Client: Which surface of the nitrogen regulatory protein P-II from Nitrosomonadales does this 63-residue minibinder cover?

The target: MIGVKRIELVVESIEKEEVIQQLESINIKSYTIYHHVGGRGERGLRDGSAFGEKFENITFVIACAENQLKSVIETLRPILKRYGGMCLVSDAKWLLH

The starting binder: MVEVELESLDGKFELIVFFDPERLTPDQLRDALDARLRSLAGRGIHFDVERARAKLARAIAAA

In silico complex, binder last:
């Protein structure tokens, strides 16, 4: 088993491409993007109209090795400092083989 | 930018939150932090709210 860090990064959707570019610049390719998916099946939030301009959040779930954690966080920090957001970090176990 | 870093009550999670103090008043920053902690509590991830507020107050004062 390989110990990994799981990073849940929540930012405004307008920041999506910059986050992708930064993760790719440090060769982090293990991530999933969850959009605030409107529409069917979820109440209210999917009308989207309540916020006006910018307001929809997206979530990245990133997996990295423990020794990459500081590099990942420091790469994301300028984005978070510019636009705000949150980063939730936890330990996880991953069965890669 | 105001940064608050917290550890969950069970020690399994570390939360880092960034707020723009030029976009929000101190009261609005507190409300935003409370809302985030409440959302995480709904997922079973619990933080010490009073400690979080104290850290925010110190971060605002240092900004």
């Amino acid at each position: 088993m390989i110990g990994v860090k799981r990073i849940e990064l929540v930012v405004e959707s307008i920041e999506k491409e910059e986050v992708i570019q930064q993760l790719e610049s440090i060769n982090i390719k293990s991530y999933t993007i969850y959009h605030h998916v409107g529409g069917r099946g979820e109440r209210g939030l999917r009308d989207g109209s309540a916020f006006g301009e910018k307001f929809e959040n997206i979530t990245f779930v990133i997996a990295c090795a423990e020794n990459q954690l500081k590099s990942v966080i420091e790469t994301l920090r300028p984005i978070l400092k510019r636009y705000g957001g949150m980063c939730l970090v936890s330990d996880a176990k991953w069965l890669l083989h | 930018m105001v940064e608050v870093e917290l550890e969950s009550l069970d020690g399994k999670f570390e939360l880092i939150v960034f707020f723009d103090p030029e976009r929000l008043t101190p009261d609005q920053l507190r409300d935003a932090l409370d809302a985030r902690l409440r959302s995480l509590a709904g997922r079973g991830i619990h933080f010490d709210v009073e400690r979080a507020r104290a850290k925010l107050a110190r971060a605002i004062a240092a900004a």

Consultant: Mainly a strand near the target's C-terminus and the helix end leading into it. The binder's second strand lies alongside, with Glu14, Ile16 and Phe18 making backbone hydrogen bonds to target Val89, Cys87 and Gly85, respectively. Binder side chains cover the target's hydrophobic Leu80, Met86 and Leu88. All the structures and binding effects we discuss come from computation, not measurement.

Client: Is binding impaired by tyrosine in place of the binder's Glu3, which forms a salt bridge from the first strand to target Arg77?

Consultant: Yes, predicted binding is severely impaired, so the starting design remains the parent, the best so far on which the next mutant is built. The mutant cannot be placed reliably on the target. Losing the charge pair may contribute, but there are no dependable new contacts to inspect.

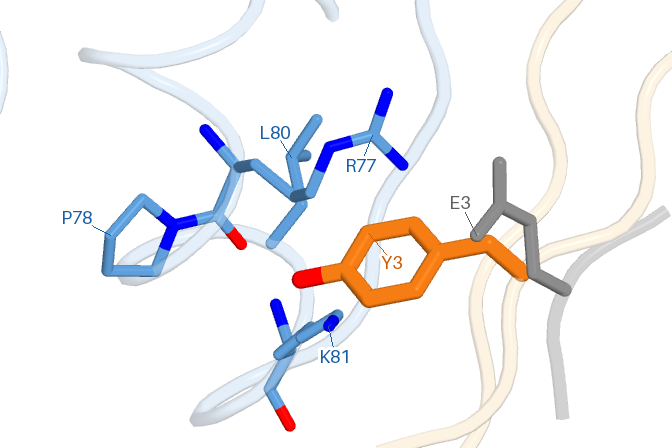
Tyrosine in place of Glu3, overlaid on the parent's pose near target Arg77, Pro78, Leu80 and Lys81, with the old side chain gray, the new one orange and target residues blue. Throughout, dashed lines are the polar contacts of just the one model drawn; the discussion ignores those that don't recur across predictions.

Client: Leu15, on the binder's second strand, rests against target Met86 and Leu88. Does tyrosine in its place make the association less stable?

Consultant: No, modelled stability is about the same, and the parent stays. Tyrosine covers the same two residues, and binder Ile16 now touches target Cys87. The ring apparently supplies comparable hydrophobic surface.

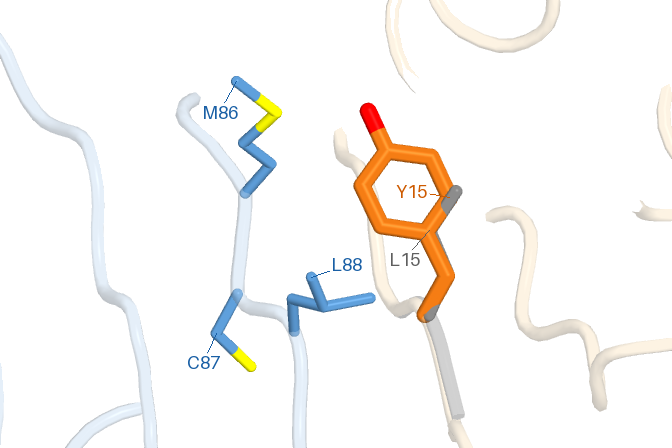
Tyrosine in place of Leu15, with target Met86, Cys87 and Leu88.

Client: My colleague thinks asparagine in place of that same Leu15 gives poorer binding than the parent. What is your opinion?

Consultant: The predictions agree with your colleague, so leucine stays. Asparagine reaches target Leu88 but loses Met86, although binder Leu40 gains contact with that Leu88. A small polar amide probably covers this greasy patch less well than leucine or tyrosine.

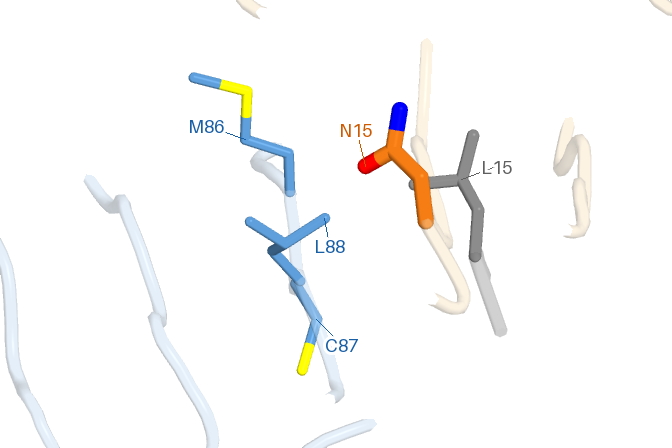
Asparagine in place of Leu15, with target Met86, Cys87 and Leu88.

Client: Take two binder loop edits together: glycine in place of Met1, which lies against target Lys81 and Arg82, and asparagine in place of Asp20, which has no regular target partner. Is the effect enhancing, neutral or detrimental?

Consultant: Enhancing, for predicted affinity, and this mutant becomes the parent. Gly1 only grazes target Lys81, while Asn20 settles against target Arg82 and hydrogen-bonds to its backbone. Binder Phe18 adds packing against target Gly85, and binder Arg23 is no longer near the similarly charged target Lys54. Asparagine can donate a hydrogen bond where aspartate cannot, which may help, but neither edit is isolated.

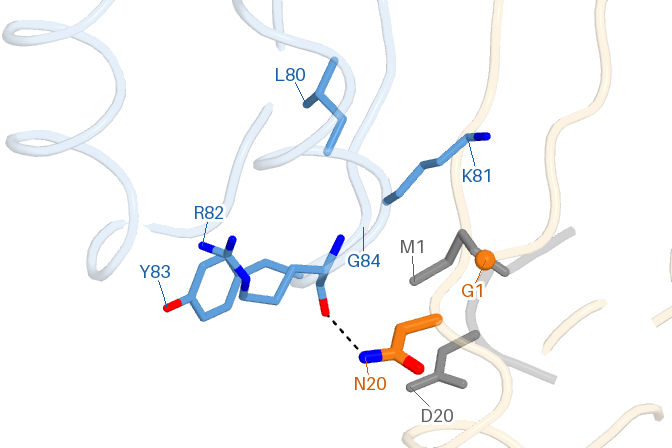
Glycine in place of Met1 and asparagine in place of Asp20, with target Leu80 through Gly84.

Client: Ala32, in the binder's first helix, makes no lasting target contact. Might a mutant with aspartate there bind more poorly?

Consultant: No; it is expected to bind better, and it is the new parent. Asp32 has no steady partner either. Elsewhere, binder Arg36 and Leu40 gain contact with target Gly85 and Met86, respectively, while binder Phe18 leaves target Lys81. The helix may sit differently, but no direct contact explains the gain.

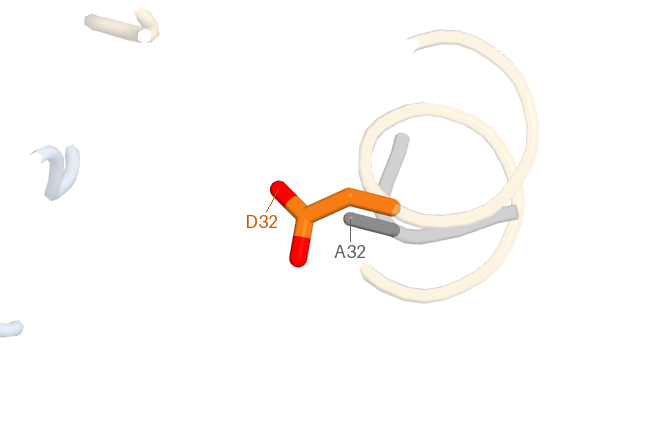
Aspartate in place of Ala32, with no target residue close enough to draw.

Client: In this parent, binder Glu3 forms salt bridges with target Arg77 and Lys81 and leans on the latter. Characterise the outcome of tyrosine in place of Glu3 now.

Consultant: Essentially unchanged binding is predicted, and the parent stays. Tyrosine just brushes target Arg77. Since the same edit is so costly in the starting design, the edits carried forward may make the interface less dependent on this glutamate.

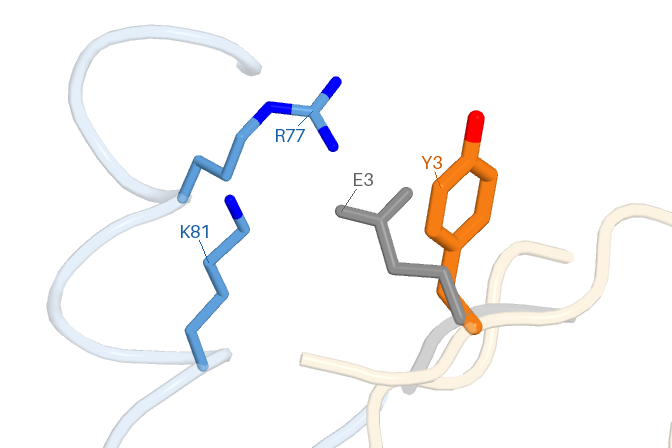
Tyrosine in place of Glu3, with target Arg77 and Lys81.

Client: Is binding impaired by arginine in place of Glu3, the partner of those two basic target residues?

Consultant: Yes, it is impaired in the model, and glutamate is retained. Arginine puts a positive charge beside target Arg77. Given that this parent tolerates uncharged tyrosine, repulsion is a likelier cause than the missing salt bridges alone.

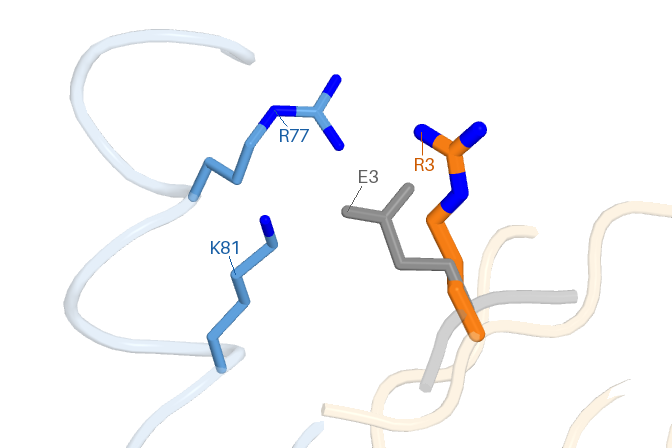
Arginine in place of Glu3, with target Arg77 and Lys81.

Client: Gln28, in the binder's first helix, touches target Asp47. Does glutamate in its place make the association less stable?

Consultant: No, computed stability is about the same, and the edit is not carried forward. Glu28 has no persistent target contact. It may avoid the like-charged aspartate, and the original contact seems to contribute little.

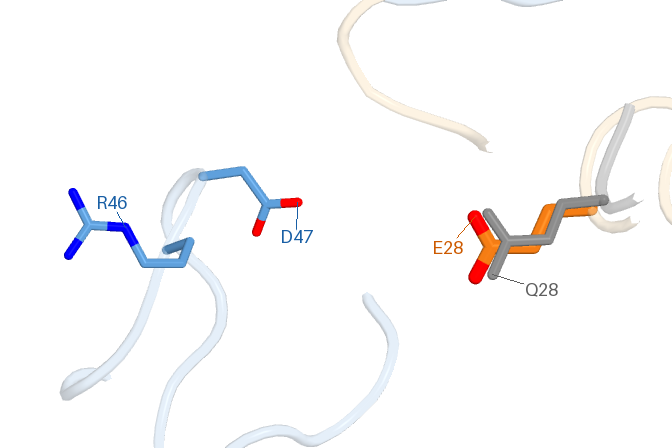
Glutamate in place of Gln28, with target Arg46 and Asp47.

Client: Arg43, further along that helix, forms a salt bridge with target Glu8 but also sits near the positive target Arg6. Is it true, as my colleague thinks, that leucine in place of Arg43 weakens binding?

Consultant: Yes, weaker binding is predicted, so arginine stays. Leucine finds no steady partner on the target. The attraction to target Glu8 probably outweighs any repulsion from target Arg6, and a shorter hydrocarbon side chain cannot replace it.

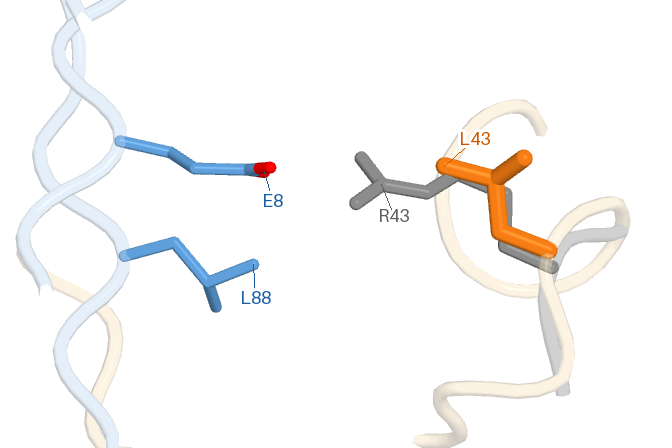
Leucine in place of Arg43, with target Glu8 and Leu88.

Client: Binder Phe18 lies against target Leu80, Gly84 and Gly85, and binder Asn20 engages target Arg82. How would you classify methionine in place of Phe18 together with glycine in place of Asn20?

Consultant: Neutral for predicted affinity, so the parent stands. Met18 keeps the backbone bond to target Gly85 and contacts target Arg77, Leu80 and Lys81, while Gly20 only skims target Lys81 through Gly84. Also lost are binder Glu3's bridge to target Lys81, binder Val17's contact with target Met86, and binder Arg23's hydrogen bond to the target's Tyr83 backbone. Flexible methionine may offset these losses, though the two edits cannot be separated.

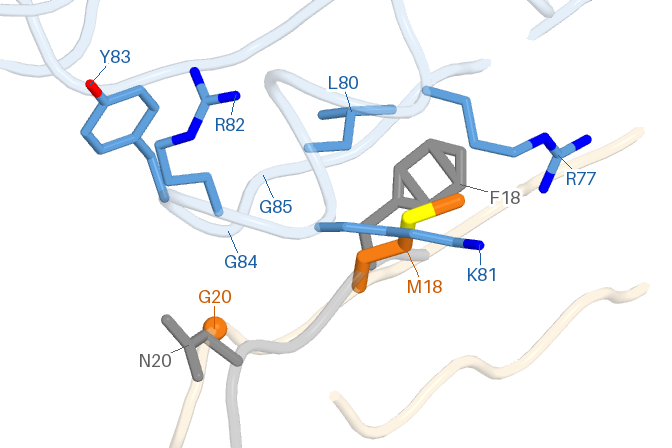
Methionine in place of Phe18 and glycine in place of Asn20, with target Arg77 and Leu80 through Gly85.

Client: Phe47, in a binder loop, rests on target Leu88. Might aspartate in its place be expected to give poorer binding?

Consultant: Yes, far poorer binding is expected, and phenylalanine stays. No trustworthy bound arrangement emerges, so the new contacts are unknown. Putting a charge against a hydrophobic leucine is probably costly, and removing the ring could also disturb the binder's own packing.

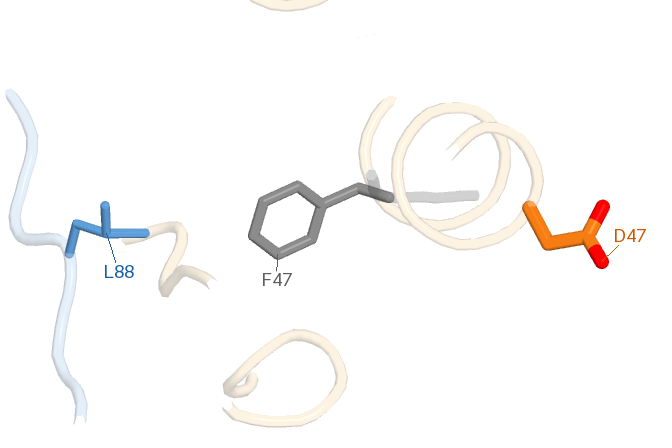
Aspartate in place of Phe47, overlaid on the parent's pose beside target Leu88.

Client: Binder Glu14 pairs through its backbone with target Val89. Characterise the outcome of lysine in its place.

Consultant: Modelled binding is about unchanged, and the parent is kept. Lysine makes the same backbone hydrogen bond. Reversing the charge probably matters little because the main chain does the work here.

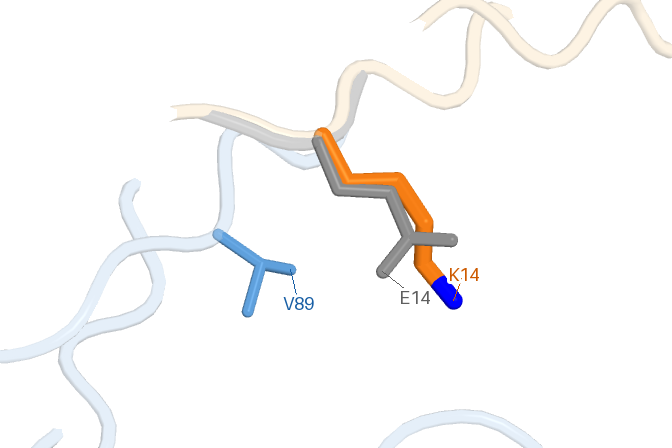
Lysine in place of Glu14, with target Val89.

Client: Is binding impaired by tyrosine in place of that Glu14 plus isoleucine in place of Arg36, which reaches from the binder's first helix to target Gly85 and Met86?

Consultant: No, it is predicted to be preserved, though neither edit is carried forward. Tyr14 keeps the backbone bond, and Ile36 touches target Leu45 instead. Binder Val17 and Leu40 lose contact with target Met86, and binder Asn20 no longer packs against target Arg82. The intact strand pairing may help the interface absorb these shifts.

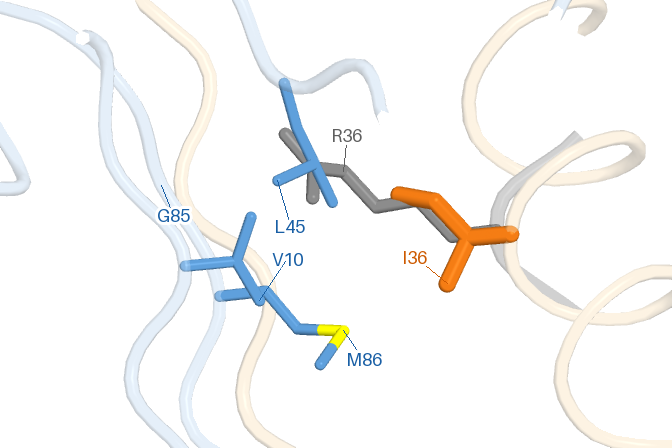
Isoleucine in place of Arg36, with target Val10, Leu45, Gly85 and Met86.

Client: Leu29, also in the binder's first helix, has no consistent target contact. Does methionine in its place make the association less stable?

Consultant: No, the modelled association becomes more stable, and this mutant becomes the parent. Met29 makes no steady target contact either. Binder Glu3 loses its bridge to target Lys81, and binder Val17 and Arg36 lose contact with target Met86 and Gly85, respectively. The contacts do not explain the improvement.

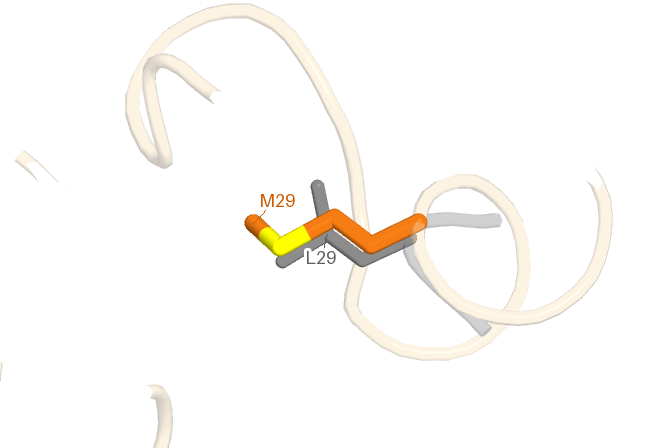
Methionine in place of Leu29, with no target residue close enough to draw.

Client: The binder's loop residue Phe13 covers target Leu88 and Ser90, and its Arg36 now touches target Met86. My colleague expects poorer binding with histidine in place of Phe13 and isoleucine in place of Arg36. Do you agree?

Consultant: No, predicted binding is comparable, and the parent stays. His13 covers the same two residues, while Ile36 makes only glancing contact with target Met86. Histidine's flat ring plausibly stands in for phenylalanine's at this partly polar spot.

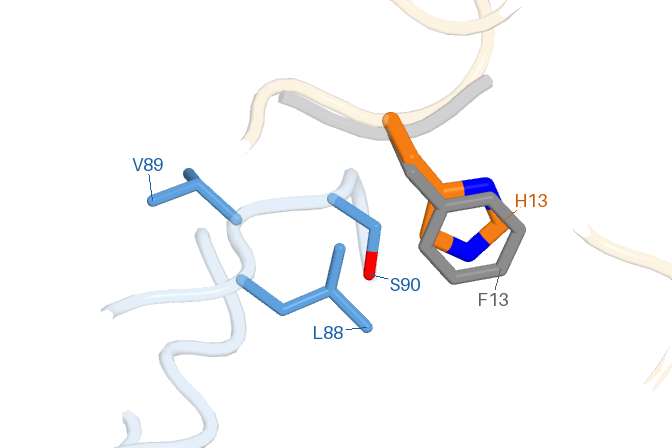
Histidine in place of Phe13, with target Leu88, Val89 and Ser90.

Client: Classify serine in place of binder Glu3, now bridged to target Arg77, combined with valine in place of Arg36, the neighbour of target Met86: enhancing, neutral or detrimental?

Consultant: Neutral, as computed, so neither edit is kept. Ser3 has no regular target partner, while Val36 nestles against target Ala50 and Met86. Binder Phe18 gains contact with target Arg77 and Lys81, and binder Leu40 with target Leu88. The added packing may balance the lost salt bridge.

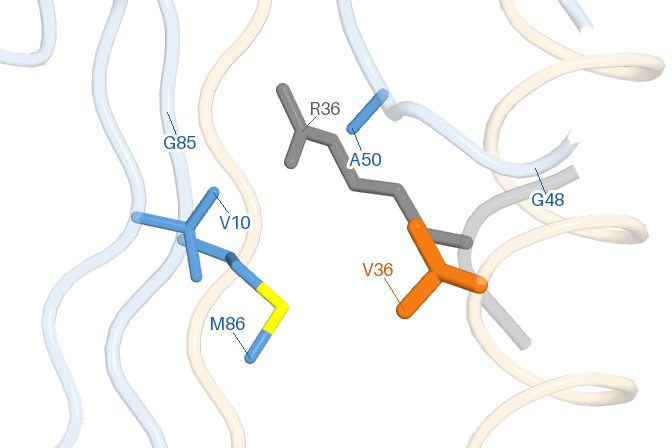
Valine in place of Arg36, with target Val10, Gly48, Ala50, Gly85 and Met86.

Client: Which design ranks best overall?

Consultant: The one with glycine in place of Met1, asparagine in place of Asp20, methionine in place of Leu29 and aspartate in place of Ala32. Its predicted binding is far better than the starting design's, and its interface is modelled with confidence.

Its sequence: GVEVELESLDGKFELIVFFNPERLTPDQMRDDLDARLRSLAGRGIHFDVERARAKLARAIAAA

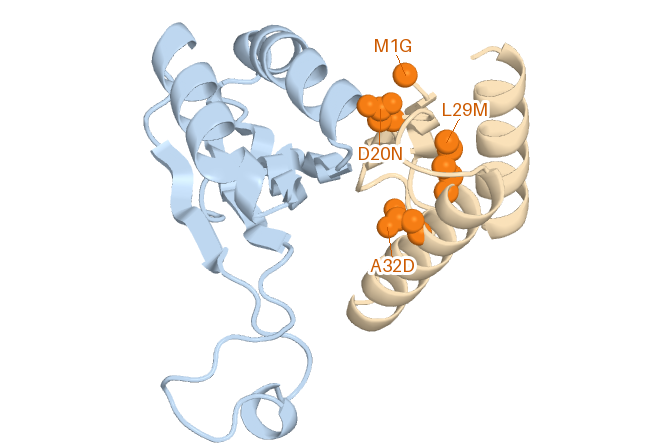
The whole final complex, with the target pale blue, the binder pale orange and side chains that differ from the start as orange spheres.

Client: So what does this target want from a binder?

Consultant: The predictions favor a strand pairing with target Gly85, Cys87 and Val89, with hydrophobic cover over target Met86 and Leu88. On the binder, that means leucine or tyrosine at 15, phenylalanine at 47 and a ring at 13. Phenylalanine at 18 covers target Leu80, as does methionine in a paired edit.

Around that core, they favor binder Arg43 opposite target Glu8. The best design also has Asn20 and Arg23 hydrogen-bonding to the backbone of target Arg82 and Tyr83, with binder Arg23 bridging to target Glu12 as well. Binder Met29 and Asp32 are favored for unclear reasons, while positions 14 and 36 tolerate the replacements tried. Glutamate is the safest choice at binder position 3, although later parents can spare it.

The predictions argue against a positive charge facing target Arg77, against giving up the bridge to target Glu8, and against small polar or charged side chains at binder positions 15 and 47.